Design review of a minibinder against archemetzincin

The starting design was a 73-residue minibinder with three strands and two helices, modelled across a broad surface of a bacterial archemetzincin. All structures and binding outcomes described here were predicted by computation, and none was measured.

Target sequence: MRMENPRYAYNDTRCQYNSKLILKHLLDRNFQDSFRLIGVTPVDLYVPILKYVFGLAQIQGKCSIISLHRLYPMFYDQPSNPDLLLARVEKTALHELGHTLGLTHCRDRRCVMYSSTRIEDTDLKQPDFCCTCFELFQWYLKKFLHQSF

Starting design: DEEVELAADGDGGSAVYRAPLPPAPLPSRAALLRNARFAIVVLNADLLSGPVERRVRRAARKVRRVVRRLLRQ

Co-folded model of the target and the binder:
């Protein structure tokens, strides 16, 4: 699915886009026939209390968004590297999906749920849940299915 | 708008905070039983490539496989 540049979320002072406003816009579109929604944008994102974000997600909710802006090697004055970009994209997307499933941040630096405050954190972690986060993810889903009775 | 918990990761740390947003409908059991579909929404499609979208789908498939396994048990 494709949508226009989220100009409605732009903040001139920060030169960044408010990620909450974009997430709200995605929720208002109400993609009814989907289990989860992932927004992907090339623009730089923020929340008020941080200088920038790689992504934003509802905890135990439907919607998330990731930004490519700070995933490009060229953002850090490095040569273009498509494989590195794609690895960063996969890790960032899986991290935000983990939040939508109820997962919080993990202390294991190799777990995809480790909090990435810098791009080096993303580069060092795996594109996989650790055993603890994987078990917790399954527990949340199993609990949801059990409560439906 | 109701308040929901949001998780954000970036410079200077991570944050979990409450913000006013429209309530997100949780997935129904029927949606889970049908197919556990993921919607991938590309904002500013003129700047994004097919490989990026395919890689986001790869991440989503990791989650979908687990969901499908649990539904078959």
């Amino acid at each position: 699915m494709r949508m226009e540049n989220p100009r409605y979320a732009y903040n001139d002072t920060r030169c960044q886009y408010n990620s909450k406003l974009i997430l709200k816009h995605l929720l208002d579109r109400n993609f009814q026939d989907s289990f989860r929604l992932i927004g992907v944008t090339p623009v730089d994102l923020y929340v008020p209390i941080l200088k920038y974000v790689f992504g934003l997600a509802q905890i135990q909710g439907k919607c998330s968004i990731i930004s490519l802006h700070r995933l490009y090697p060229m953002f850090y004055d490095q040569p273009s590297n498509p494989d590195l970009l794609l690895a960063r994209v996969e890790k960032t997307a899986l991290h935000e999906l983990g939040h939508t499933l109820g997962l919080t941040h993990c202390r294991d630096r190799r777990c995809v749920m480790y909090s990435s405050t810098r791009i080096e954190d993303t580069d060092l972690k795996q594109p996989d849940f650790c055993c603890t986060c994987f078990e917790l993810f399954q527990w949340y889903l199993k609990k949801f299915l059990h409560q439906s009775f | 708008d109701e308040e929901v918990e949001l998780a954000a990761d970036g410079d200077g740390g991570s944050a979990v905070y409450r913000a006013p947003l429209p309530p997100a409908p949780l997935p129904s059991r029927a949606a889970l039983l049908r197919n556990a579909r993921f919607a991938i929404v590309v904002l500013n499609a003129d700047l994004l490539s097919g490989p990026v979208e395919r890689r986001v789908r790869r991440a989503a498939r990791k989650v979908r496989r687990v969901v499908r396994r649990l539904l078959r048990q």

Target residues are marked as such throughout, and all others belong to the binder. The first strand paired its backbone with target F54, A57 and I59, while D9 hydrogen-bonded to target H95 and H105. The third strand, F38 to L43, ran between the target's N-terminal strand and its R36 to V40 strand. The first helix lay near target F35. The long second helix turned V52, V56, V63, V66 and V67 toward hydrophobic target residues, and its R55, R58 and K62 formed salt bridges with target E90.

1. Once L32R was in the sequence, predicted affinity was far lower than for the starting design. L32, in the first helix, had rested against target F35 and F144. With arginine there, the binder could not be placed reliably, so there were no new contacts to read. A charged group was probably a poor replacement for leucine against these aromatic rings. The mutation was dropped.

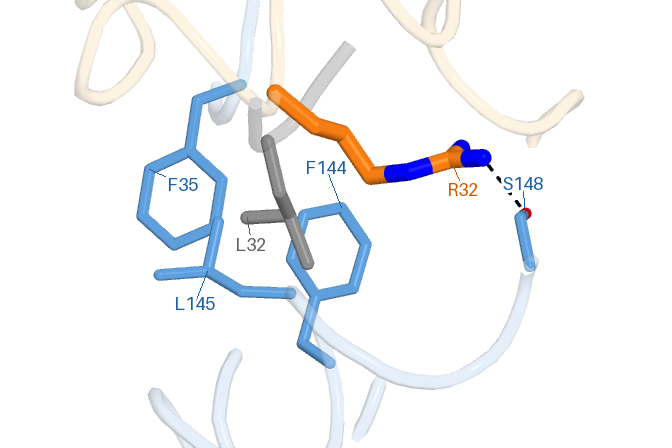
L32R beside target F35, F144, L145 and S148, with the old side chain in gray, the new one in orange and target residues in blue. Throughout, dashed lines are the polar contacts of just the one model drawn; the discussion ignores those that don't recur across predictions.

2. The sequence containing R37M was predicted to bind far more loosely than the starting design. R37, in the loop before the third strand, had made a backbone hydrogen bond with target F35. Methionine leaned on that residue and bonded to the backbone of target R36 instead, while I40 and V41 lost their hold on target M1. This suggested that the strand pairing had been disturbed, and R37 was kept.

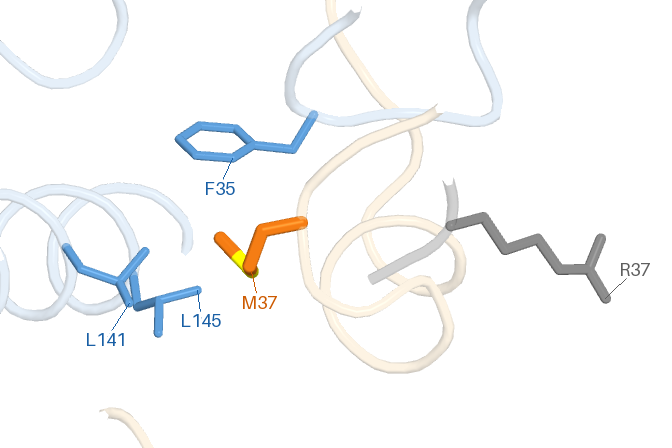
R37M near target F35, L141 and L145, with the old binder laid onto the new pose.

3. Computed affinity following L70D turned out lower. L70, near the end of the second helix, had lain against target Q138 and L141, which aspartate only grazed. Elsewhere, L33 replaced L32 against target F35 and F144. A short, charged side chain probably could not cover the nonpolar surface that leucine had reached. The starting design remained the best design so far.

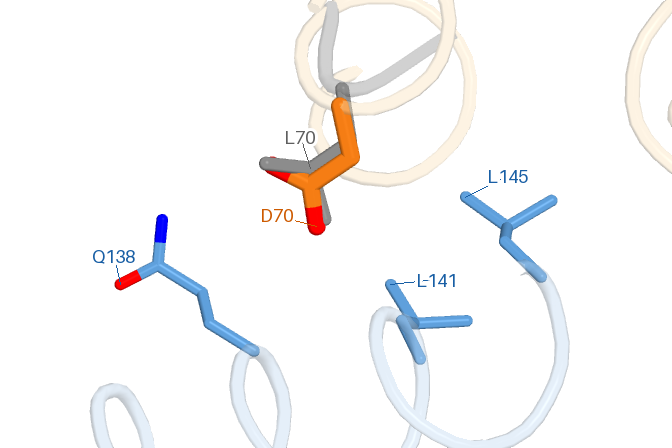
L70D with target Q138, L141 and L145.

4. If tested, V52I was expected to come out ahead of the best design so far. Early in the second helix, isoleucine met target L68 and V89 just as valine had, and its extra carbon may have filled that hydrophobic space more snugly. Hydrogen bonds also appeared from the L47 backbone and S49 to target R2, and from R69 to target Q138, although some packing was lost elsewhere. V52I was carried forward.

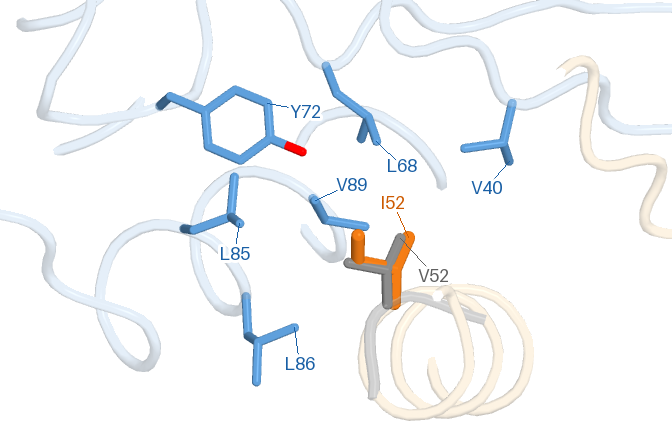
V52I among target V40, L68, Y72, L85, L86 and V89.

5. For P20R with L70R, the predicted binding outlook was positive. P20, in the second strand, had only brushed target K20, and R20 found no lasting partner. R70 kept the contacts that leucine now had with target L141 and K142, and replaced R69 as the hydrogen-bond partner of target Q138. Arginine's long stem and polar tip plausibly suited this mixed surface despite the nearby positive charge of target K142. Neither mutation was tried alone, so the gain belonged to the pair, and both were kept.

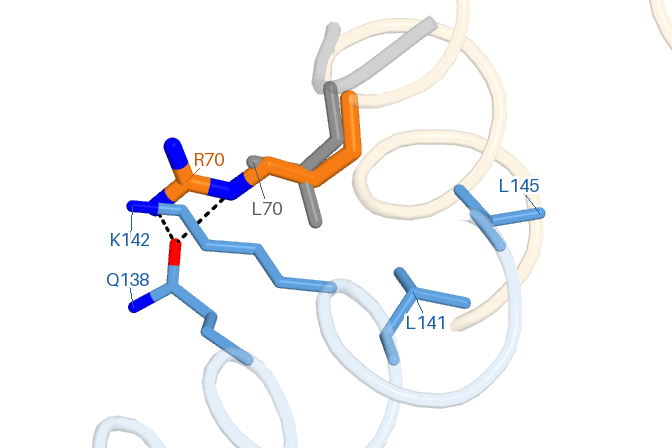
L70R with target Q138, L141, K142 and L145.

6. The variant with L47I and V63I was predicted to bind about as well as the best design so far. In the loop after the third strand, I47 exchanged a backbone hydrogen bond to target R2 for contact with target P42. I63 retained valine's partners, target L97, L101 and F137, and also reached target L94. The added hydrophobic contact brought no evident net benefit, and neither mutation was kept.

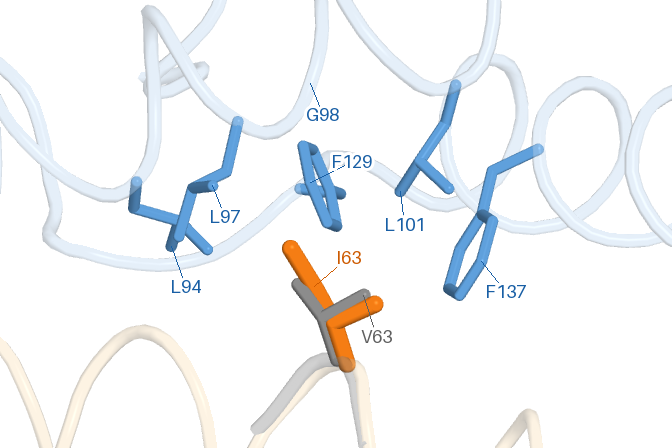
V63I among target L94, L97, L101, F129 and F137.

7. Once R69N was in place, modelled affinity was essentially unchanged. R69, in the second helix, had lacked a stable target partner since round 5, and asparagine had none either, which probably explained the indifference. Neighbouring R70 picked up a contact with target L145, to no visible effect. The mutation was not retained.

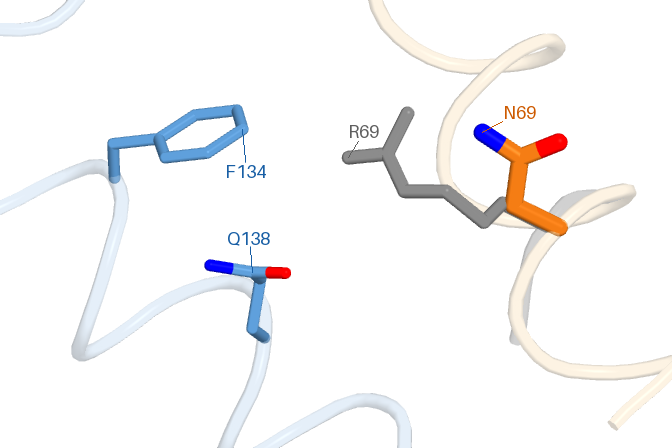
R69N near target F134 and Q138.

8. The sequence containing E53N and V66F bound more loosely in the prediction. Both sat in the second helix. E53 had formed a salt bridge with target R2, whereas neutral asparagine stayed out of contact. F66 still met target F134 and F137 but traded target Q138 for target F129, and V63 lost its contact with target F137 as V67 gained one. The lost charge pair, crowding by the ring, or both could have been responsible. Both mutations were dropped.

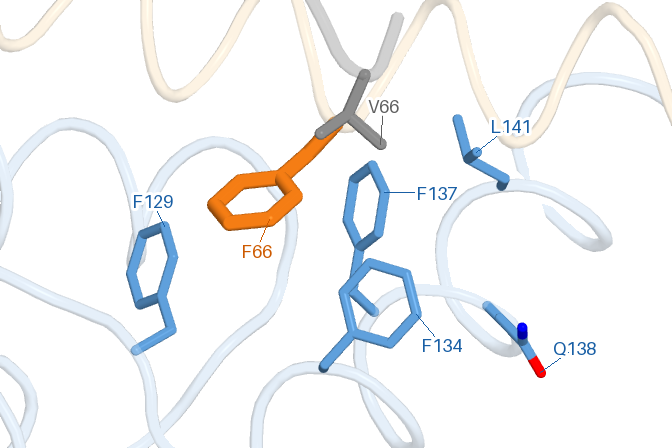
V66F among target F129, F134, F137, Q138 and L141.

9. Predicted affinity following V41W came out lower. V41, in the middle of the third strand, had nestled against target M3, L26, F31 and L37. Tryptophan preserved the backbone bonds to target I38 and V40, but left target F31 and L37 and reached target M1 and R29. The large ring apparently could not occupy the pocket that valine filled, and V41 stayed.

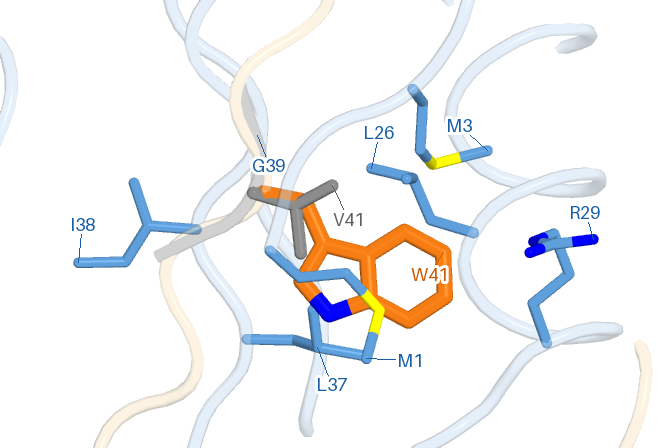
V41W with target M1, M3, L26, R29 and L37.

10. If L6T and R70P were tested together, they were expected to fall far behind the best design so far. In the first strand, L6 had touched target K20, L56 and Q58, while threonine held only target L56. Proline gave up all of R70's contacts, including the hydrogen bond to target Q138. Lacking a backbone NH, it may also have disrupted the end of the helix, though the round could not apportion the loss. Neither was kept.

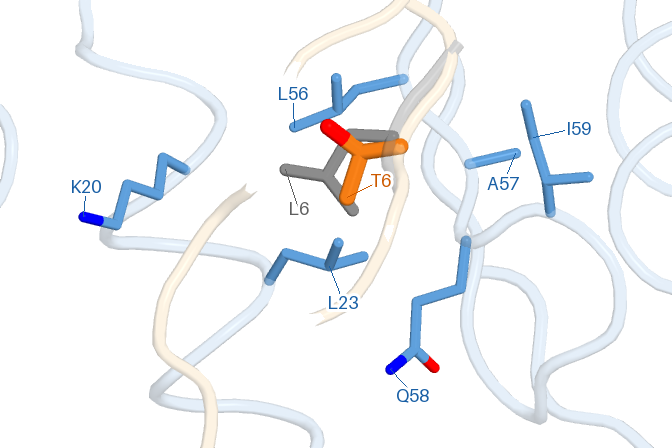
L6T beside target K20, L23, L56 and Q58.

11. For L47P, the computed binding outlook was neutral. Proline lost the loop's backbone hydrogen bond to target R2 and made no persistent contact of its own, while L43 gained packing against target P6, I22 and G39. Either that bond mattered little or the new packing made up for it. L47 was retained.

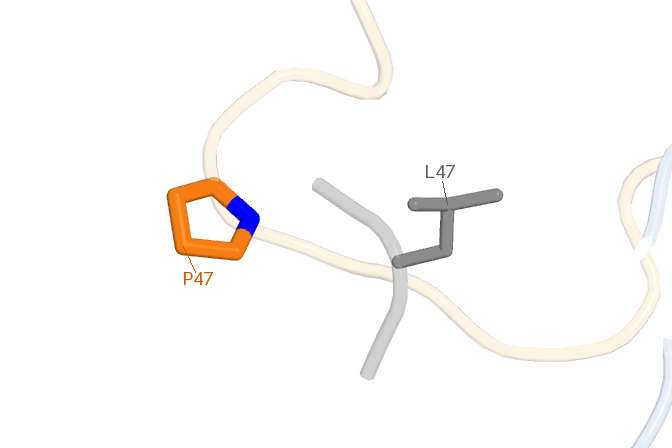
L47P with the old binder laid onto the new pose and no target residue close enough to be drawn.

12. The I52Y variant was a weaker predicted binder than the best design so far. Tyrosine stayed against target L68 but moved from target V89 to target L85 and L86, and nearby R55 lost its hydrogen bond to the backbone of target L86. Together with round 4, this suggested a site with room for slightly more than valine but poorly shaped for a large ring with a polar tip. I52 stayed.

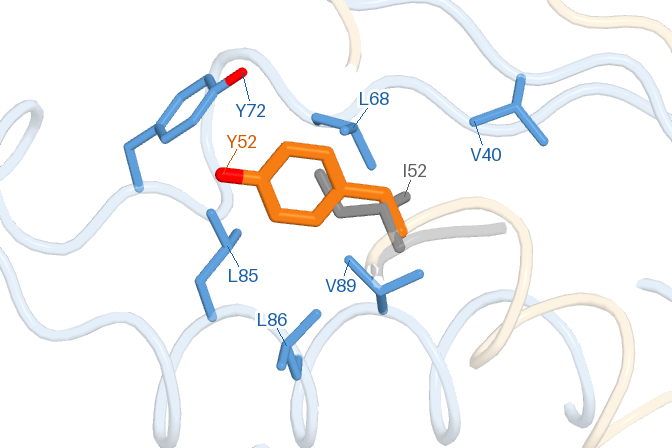
I52Y among target V40, L68, Y72, L85, L86 and V89.

13. Once L32E was in the sequence, predicted affinity was lower. Leucine had by now settled against target F35 and F149, and glutamate held on to neither. L33 and A36 gained contact with target F35, while R29 came away from target F149. Since both charges had fared poorly at position 32, the likeliest cause was the loss of a hydrophobic side chain. The mutation was discarded.

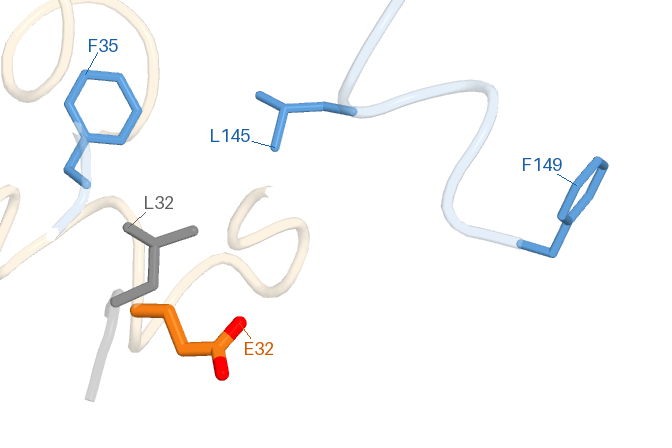
L32E near target F35, L145 and F149.

14. The sequence containing L6I and A15D was modelled to bind about as tightly as the best design so far. I6 kept target L56 and exchanged target K20 and Q58 for target L23, plausibly an even trade in packing. In the second strand, aspartate lay against target I49 as alanine had, so its charge found no new partner. Neither mutation was carried forward.

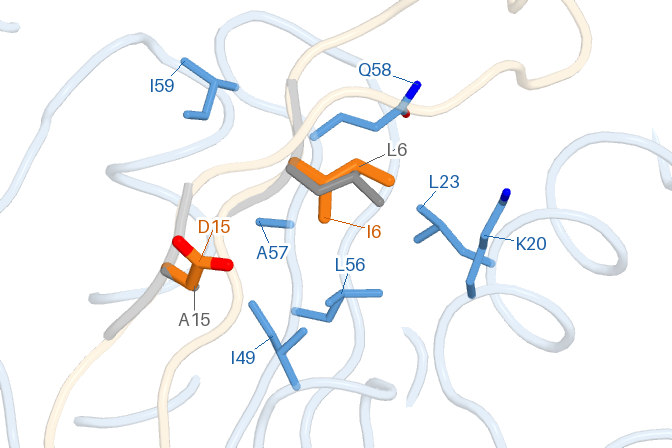
L6I and A15D with target K20, L23, I49, L56 and Q58.

15. Computed affinity following L47M turned out about the same. Like isoleucine in round 6, methionine gave up the backbone hydrogen bond to target R2 and touched target P42. With proline also tolerated, this loop position seemed to depend little on its side chain. L47 again stayed.

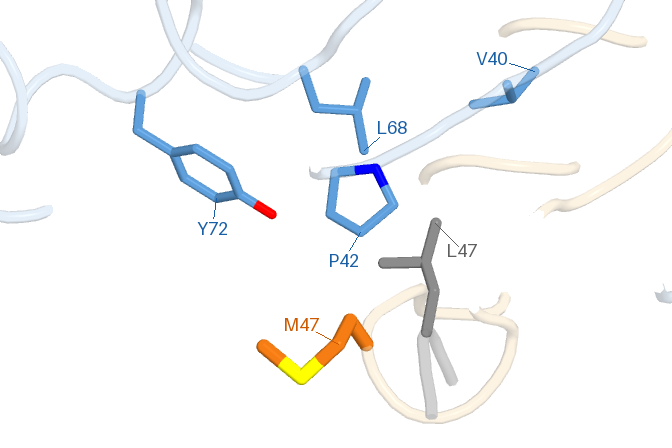
L47M near target V40, P42, L68 and Y72.

16. If tested, A36V was expected to finish ahead of the best design so far. In the loop after the first helix, alanine had scarcely reached target F35, whereas valine sat against it. The added methyl groups probably covered more of that aromatic side chain. The P25 backbone also gained a hydrogen bond to target K62, while E53 lost its salt bridge with target R2, suggesting that the bridge was not essential. A36V was carried forward.

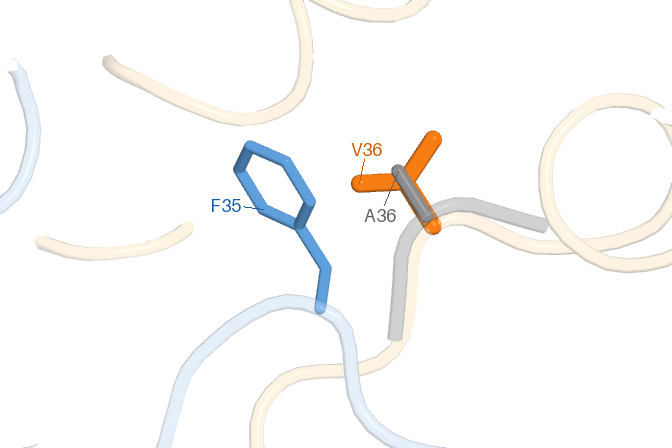
A36V beside target F35.

17. For L6F with L47I, the predicted binding outlook was negative. F6 kept target L56 and Q58, lost target K20 and added target L23 and A57, while L21 came away from target Q58. I47 kept the backbone bond to target R2 and added target P42. Earlier tolerance at position 47 pointed toward the bulk of phenylalanine as the cause, but L6F was never tried alone and the contacts did not clearly explain the loss. Both were dropped.

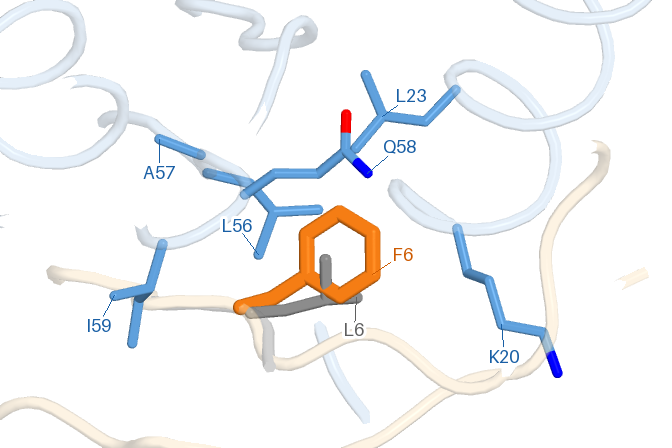
L6F among target K20, L23, L56, A57 and Q58.

The best design overall came from round 16 and carried P20R, A36V, V52I and L70R. It was predicted to bind far better than the starting design, and its interface was modelled with confidence.

Final design: DEEVELAADGDGGSAVYRARLPPAPLPSRAALLRNVRFAIVVLNADLLSGPIERRVRRAARKVRRVVRRRLRQ

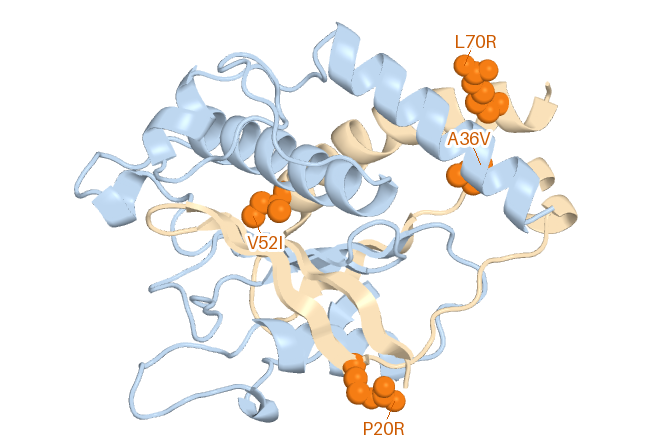
The whole final complex, with the target in pale blue, the binder in pale orange and the side chains that differ from the start as orange spheres.

The predictions favored a binder that paired its strands with the target's and laid a hydrophobic helix face alongside. Backbone bonds from E5, A7 and D9, and from A39 through N44, formed the framework. D9 engaged target H95, H99 and H105, and R55, R58 and K62 paired with target E90, although no round probed those side chains.

Within that framework, the predictions favored aliphatic side chains of moderate size: valine at 41 against target M3, L26, F31 and L37, isoleucine at 52 against target L68 and V89, and leucine at 32 with valine at 36 around target F35. Arginine was preferred to methionine at 37, possibly because it preserved the strand pairing. Position 70 appeared to need a side chain long enough to reach target L141, and arginine there was favored in combination with P20R. Position 6 appeared to suit leucine or isoleucine, while positions 47 and 69 tolerated the mutations tried.

The predictions argued against either charge at 32, aspartate at 70, and large aromatic rings at 41 or 52. They also disfavored L6T with R70P, E53N with V66F, and L6F with L47I, although those mutations were judged only as pairs.